# Shaping a minibinder against nucleoredoxin-like protein 2

The binder covers a mostly helical surface of nucleoredoxin-like protein 2, from Eumetazoa, where a patch of proline and valine lies among charged and polar side chains. It is a minibinder of 74 residues and meets this surface with two helices.

Target sequence, possibly a single domain of the protein: MDFLSGVTLFKADGSSGLADNILSEKDFVLYYFSAHWCPPCRQFTPVLKEFYEVVKDSGVEVIFISSDRSHEDMISYMKEAHGDWYCLEYGSALVTKLKEKFGIRGIPTLIVCRKDGSLVTSSGRNHVSEKEPSAAVADWRK

Starting binder sequence: SKEQEELIEEYFQDVEDYTKQFLRQYSRLYRKYLAGEDREQTLKSMIWAVKRYLRVTELMFEPFLKQWNRKFNQ

Modelled complex:
Amino acid sequence: MDFLSGVTLFKADGSSGLADNILSEKDFVLYYFSAHWCPPCRQFTPVLKEFYEVVKDSGVEVIFISSDRSHEDMISYMKEAHGDWYCLEYGSALVTKLKEKFGIRGIPTLIVCRKDGSLVTSSGRNHVSEKEPSAAVADWRK
Amino acid sequence: SKEQEELIEEYFQDVEDYTKQFLRQYSRLYRKYLAGEDREQTLKSMIWAVKRYLRVTELMFEPFLKQWNRKFNQ
Repeated sequence: MDFLSGVTLFKADGSSGLADNILSEKDFVLYYFSAHWCPPCRQFTPVLKEFYEVVKDSGVEVIFISSDRSHEDMISYMKEAHGDWYCLEYGSALVTKLKEKFGIRGIPTLIVCRKDGSLVTSSGRNHVSEKEPSAAVADWRK
Repeated sequence: SKEQEELIEEYFQDVEDYTKQFLRQYSRLYRKYLAGEDREQTLKSMIWAVKRYLRVTELMFEPFLKQWNRKFNQ
């Protein structure tokens, strides 16, 4: 989790916390690259929300990384459509750094990492869309 | 109004696209079931896919309704 060291994560209601504390007991961190203006994103978000509701107490956390065109659009998208998960601060330099790190070429993209930051899969969208939630997490465990 | 029509069209387009995705997934499972591949597990997956479709389409409706009420109702 070294690339999130000292980073503050936010919820749609404005509450926040250090990533180090929020993620300390998680087995998997899912980086969700998305925006409300993107139709495939609007179609995938409820799929991810349903997935998250099943597995959120099984060591899974989601961090939304917005490509929305304003802070207001990002927050509105989260309040209206997202599960009760976290986001990066709007406009953070880390947004660009994570896109480069994971080679993000389009949205929606879901990157699955272990708690130590190592990559499990860059195809998380497919796993979430095609598998029962518990089966997907079991596969990520090996 | 134009704004109302645009929001409705956006919602129905999103639902239509997701429904096509579901039908493709369900058809693949059904063909697998007919071929006899792991029949009991495939049937469970088909049931799960239908339950998920219903849940996800409900979750798509919620943001539409919230936007509608925010923009057009007090």

All structures and changes in binding described here are computed by a model that judges predicted interfaces, and none is measured. Each round makes a replacement in the current lead, the best design so far, and is compared with it. Residues belong to the binder unless identified as the target's.

## Along the first helix

Round 1 tries E10->M, which is predicted to be harmful. The glutamate lies against target R42 and forms a salt bridge with it. Methionine stays against the arginine but has no charge to pair with it, although this alone does not establish why it fares worse.

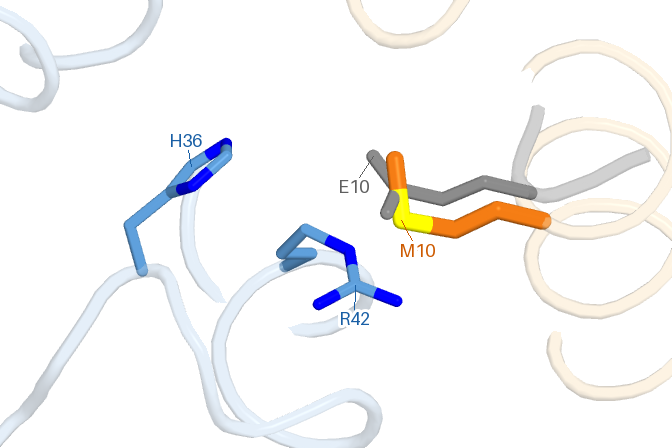
E10->M near target H36 and R42, with the old side chain in gray, the new one in orange and target residues in blue. Dashes in these pictures mark polar contacts in a single prediction; only those that persist from model to model count as bonds in the text.

With Q25->R in round 2, the modelled interface deteriorates. Glutamine only grazes target S129 and E130, whereas arginine rests on E130 and makes a salt bridge. The new pairing looks attractive, so the contacts do not explain the setback.

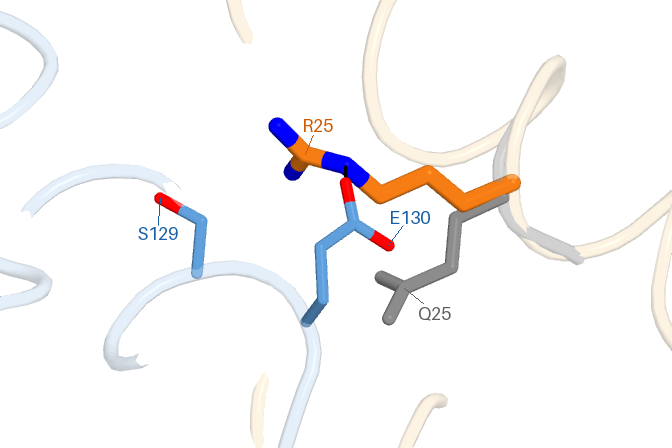
Q25->R beside target S129 and E130.

Round 3 tests Q25->Y, and the replacement is predicted to be very harmful. Tyrosine gains a hydrogen bond to the backbone of target E130, while D14 loses its packing against target Q43. Since arginine and tyrosine are both larger than glutamine, this position may accommodate extra bulk poorly.

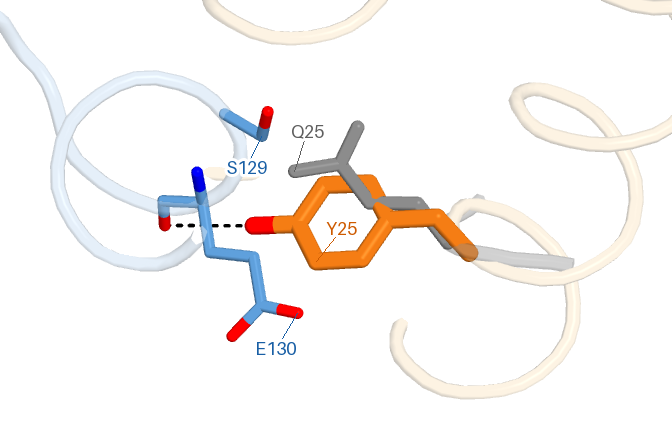
Q25->Y beside target S129 and E130.

In round 4, D17->G improves the modelled interface and is carried forward in the current lead. Aspartate touches and hydrogen-bonds to target Q43, which glycine hardly reaches. D14 also stops packing against that glutamine, and V56 gains contact with target E50. Glycine usually destabilizes a helix, but removing this side chain may let the binder settle more comfortably.

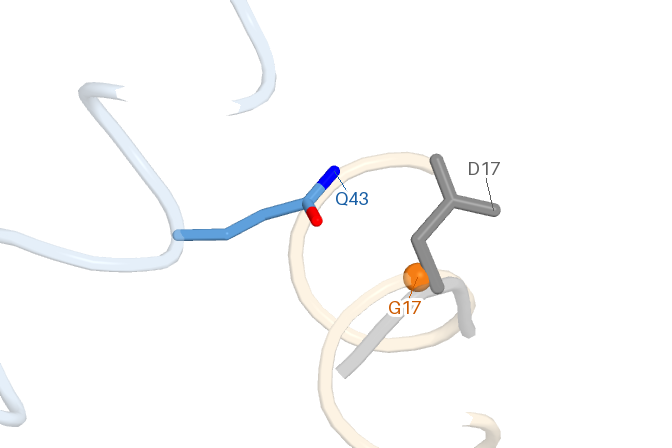
D17->G next to target Q43.

## Along the second helix

W48->F, in round 5, is predicted to be harmful. Tryptophan spreads over target K131, E132 and P133, where a loop enters a helix, and the smaller ring no longer covers K131. R52 gains a hydrogen bond to that lysine's backbone, but R55 loses its salt bridge and V56 its packing with target E50. This stretch probably suits a broader ring.

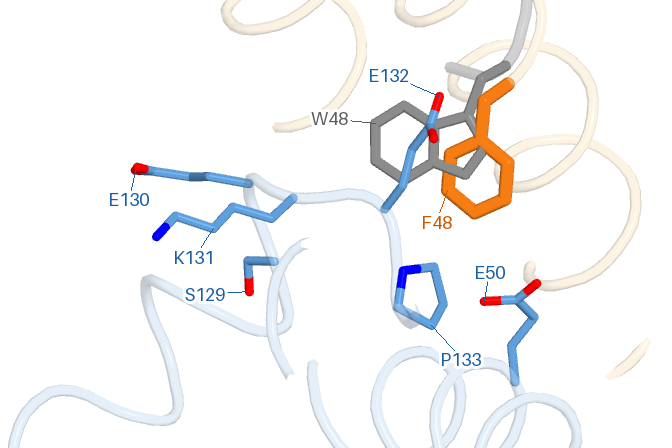
W48->F with target E50 and S129 through P133.

The modelled interface deteriorates with L59->K in round 6. Leucine nestles against target P46, K49 and E50, and lysine exchanges that packing for a salt bridge to E50. Among other shifts, R52 loses its own bridge to target E50 and V56 leaves target V47. A nonpolar side chain seems better here, as even charged neighbors offer carbon stems to lean on.

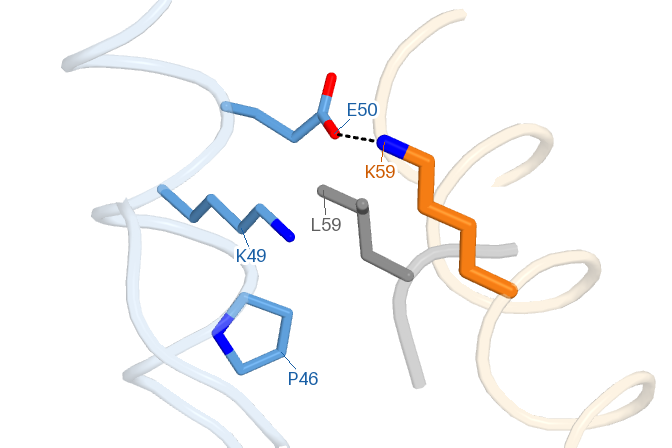
L59->K among target P46, K49 and E50.

Round 7 brings Q67->D, which is predicted to be harmless but no real gain, so the current lead stays. Glutamine only skims target H36 and E80. Aspartate puts a negative charge near that glutamate, a repulsion perhaps softened by water at the rim of the interface.

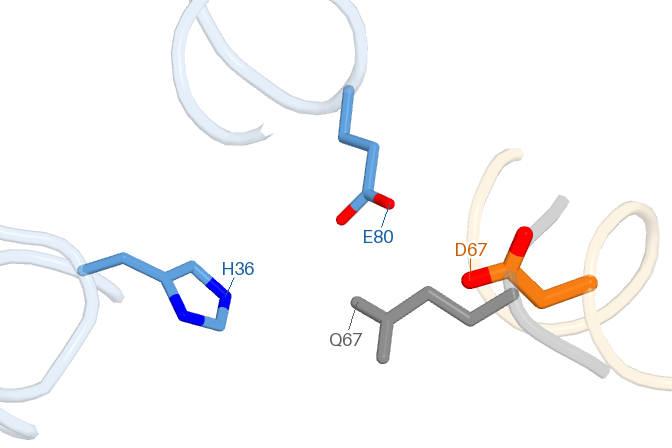
Q67->D near target H36 and E80.

## Around the target's charged side chains

In round 8, D14->W makes the modelled interface deteriorate sharply. This first-helix aspartate sits against target R42 and forms a salt bridge with it. With tryptophan the binder cannot be placed reliably, so its new contacts are unknown. Lost charge pairing and added bulk are both plausible causes.

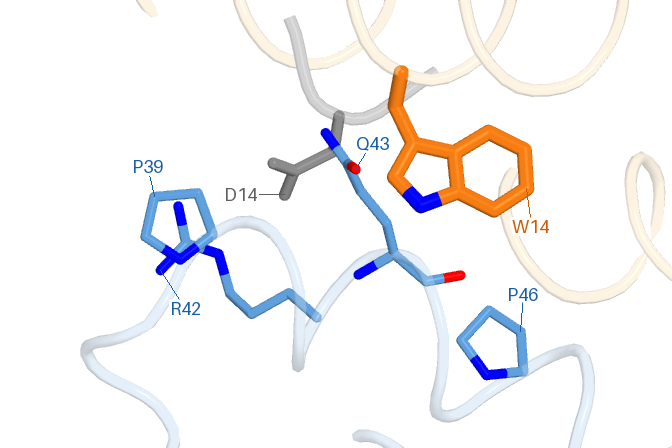
D14->W with target P39, R42, Q43 and P46.

Round 9 returns to Q25->Y, now alongside G17, and it is predicted to be harmful. Where glutamine makes only glancing contact, tyrosine lies on target E130 and hydrogen-bonds to its backbone. R52 trades its salt bridge with target E50 for packing on target E50 and S129, and V56 loses contact with that glutamate. The local gain may come at the expense of fit elsewhere.

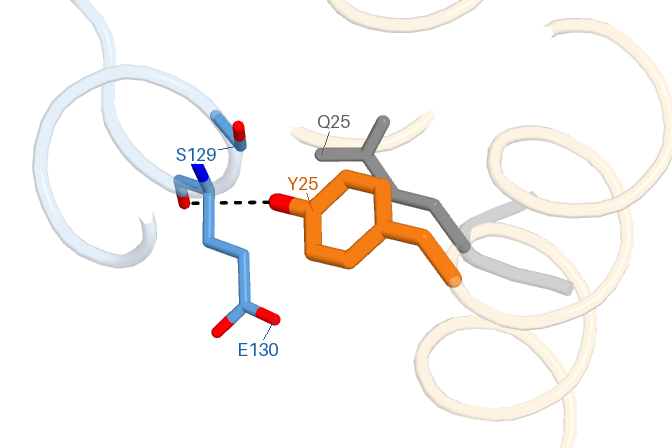
Q25->Y with target S129 and E130.

The charge reversal R55->E, in round 10, is predicted to be harmful. On the second helix, arginine lies along target E50 and pairs with its charge, whereas glutamate sets one acid beside another. R52's salt bridge and V56's packing with target E50 also disappear, suggesting that repulsion unsettles the neighborhood.

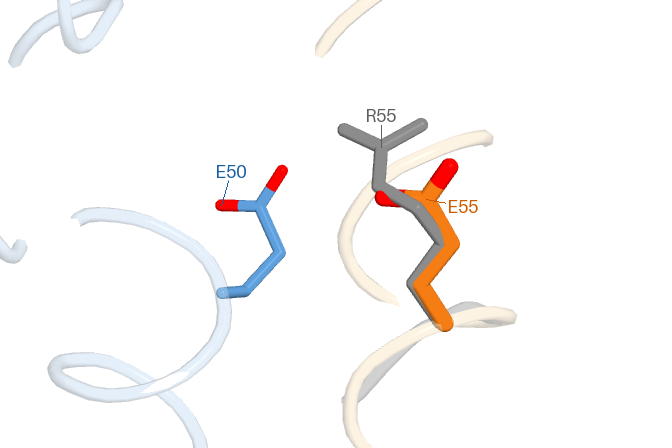
R55->E opposite target E50.

Round 11 makes the replacement R70->Y, and the modelled interface deteriorates. Near the end of the second helix, arginine forms a salt bridge with target E80, while tyrosine finds no lasting partner. Q13 gains contact with target P39 and R52 with target S129, but R52's bridge and V56's packing with target E50 are lost. A long, positive side chain probably suits this edge.

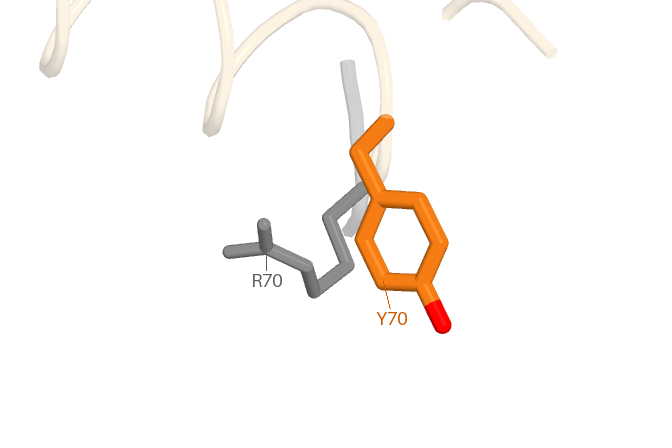
R70->Y, with the old binder overlaid on the new pose and no target residue near enough to draw.

## Across the face of both helices

W48->Q is predicted to be very harmful in round 12. Of the target stretch from K131 to P133 that tryptophan covers, glutamine retains only E132. R52 gains a hydrogen bond to the backbone of target K131, and Q67 settles against target E80. Taken with phenylalanine, this suggests that the penalty grows as flat, nonpolar surface is removed.

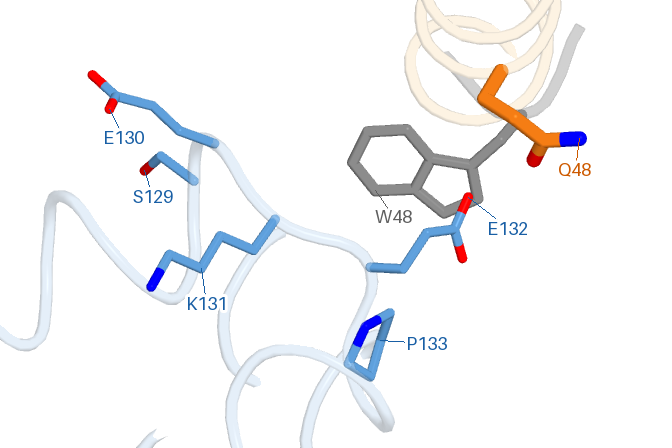
W48->Q beside target S129 through P133.

With E10->L in round 13, the modelled interface is essentially unchanged, and the current lead keeps its glutamate. Leucine gives up the salt bridge and nearly all contact with target R42. That bridge therefore appears dispensable, and its loss cannot by itself explain the earlier result with methionine.

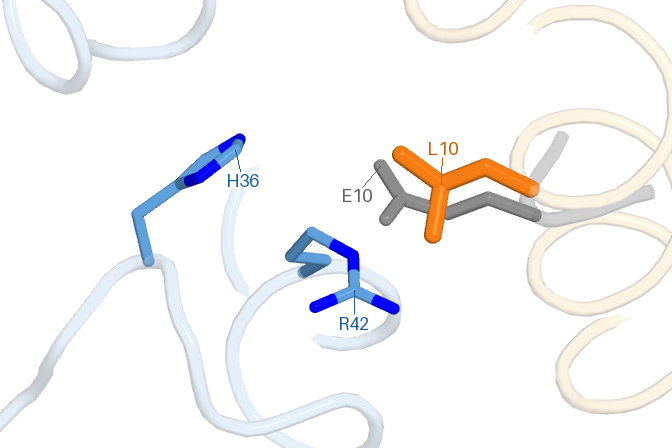
E10->L near target H36 and R42.

Round 14 introduces R52->Y, and the modelled interface deteriorates severely. From the second helix, arginine ties together separate parts of the target, forming a salt bridge with E50 and hydrogen bonds to the backbone of V128 and S129. Tyrosine instead bonds to the backbone of target V47 and F51 and leans on target E50, which V56 no longer touches. It probably cannot replace the reach and multiple hydrogen-bond donors of arginine.

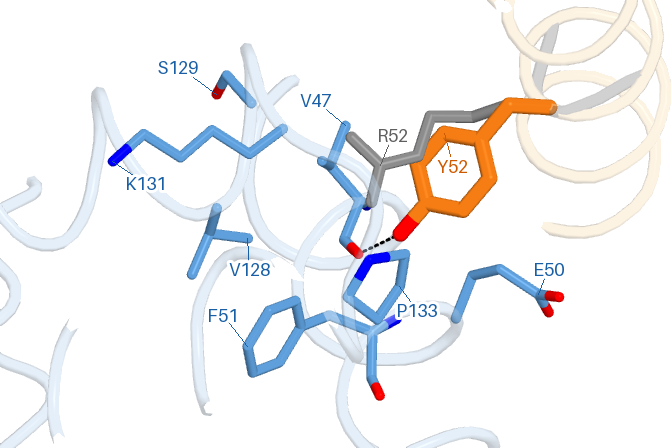
R52->Y among target V47, E50, F51, V128 and S129.

In round 15, M60->N is predicted to be very harmful. The second-helix methionine rests on target Q43 and P46, and the asparagine variant yields no trustworthy arrangement of the complex. A short, polar side chain is likely a poor substitute against the proline's nonpolar ring.

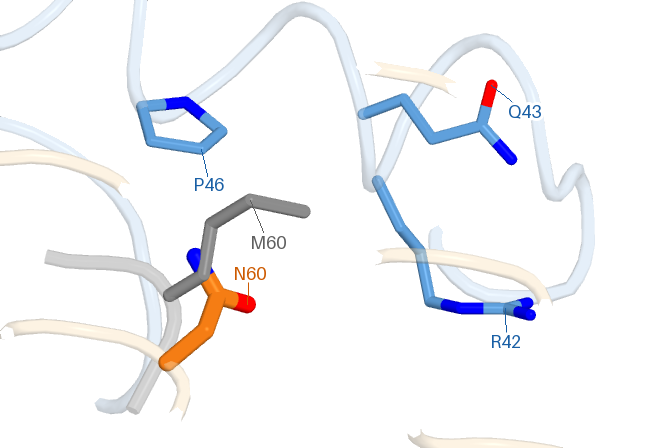
M60->N with target R42, Q43 and P46.

Y18->H, in round 16, causes the modelled interface to deteriorate. The first-helix tyrosine covers target V47, while histidine leaves it and merely brushes target Q43. R52 also goes from a salt bridge with target E50 to simple packing. The smaller, more polar ring may leave the valine poorly covered.

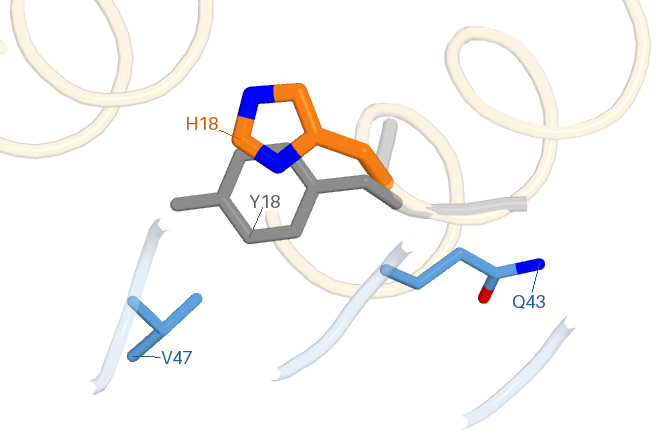
Y18->H near target Q43 and V47.

Round 17 tries P63->N, which is predicted to be helpful and joins G17 in the current lead. Proline contacts target E80 and A81, and asparagine keeps only A81. R70 gains contact with target S76, but K66 approaches the like charge of target K49, and target E50 loses its salt bridges with R52 and R55 and its packing with V56. These contacts do not explain the gain. One possibility is that removing proline, which cannot donate a backbone hydrogen bond, relaxes the second helix.

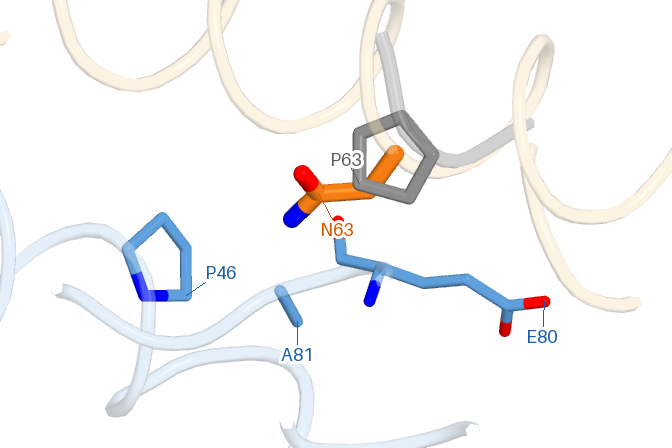
P63->N with target P46, E80 and A81.

## The whole interface

The best design overall carries D17->G + P63->N. Its interface is modelled with confidence and is predicted to be far better than that of the starting binder.

Final binder sequence: SKEQEELIEEYFQDVEGYTKQFLRQYSRLYRKYLAGEDREQTLKSMIWAVKRYLRVTELMFENFLKQWNRKFNQ

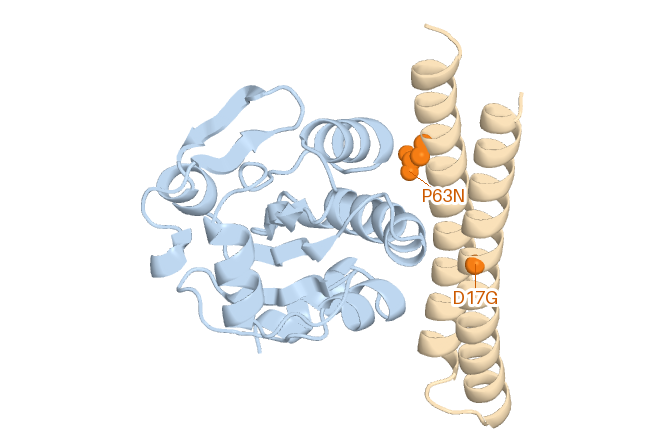
The final complex, with the target in pale blue, the binder in pale orange and the side chains that differ from the start as orange spheres.

The predictions favor a binder that covers target P46 and V47 with nonpolar surface, supplied by Y18, L59, M60 and the untested V56, and lays a broad tryptophan at position 48 over target K131 to P133. Around these they favor arginine at 52 to reach the backbone of target V128 and S129, aspartate at 14 facing target R42, and arginines at 55 and 70 facing target E50 and E80.

They also prefer glycine to aspartate at 17 and asparagine to proline at 63, and they tolerate leucine at 10 and aspartate at 67. They argue against smaller or more polar side chains at the main packing positions, bulky ones at 14 and 25, tyrosine at 52 or 70, and an acid at 55. An added salt bridge or hydrogen bond is not enough to predict a gain on this surface, where both favored replacements give up direct contacts.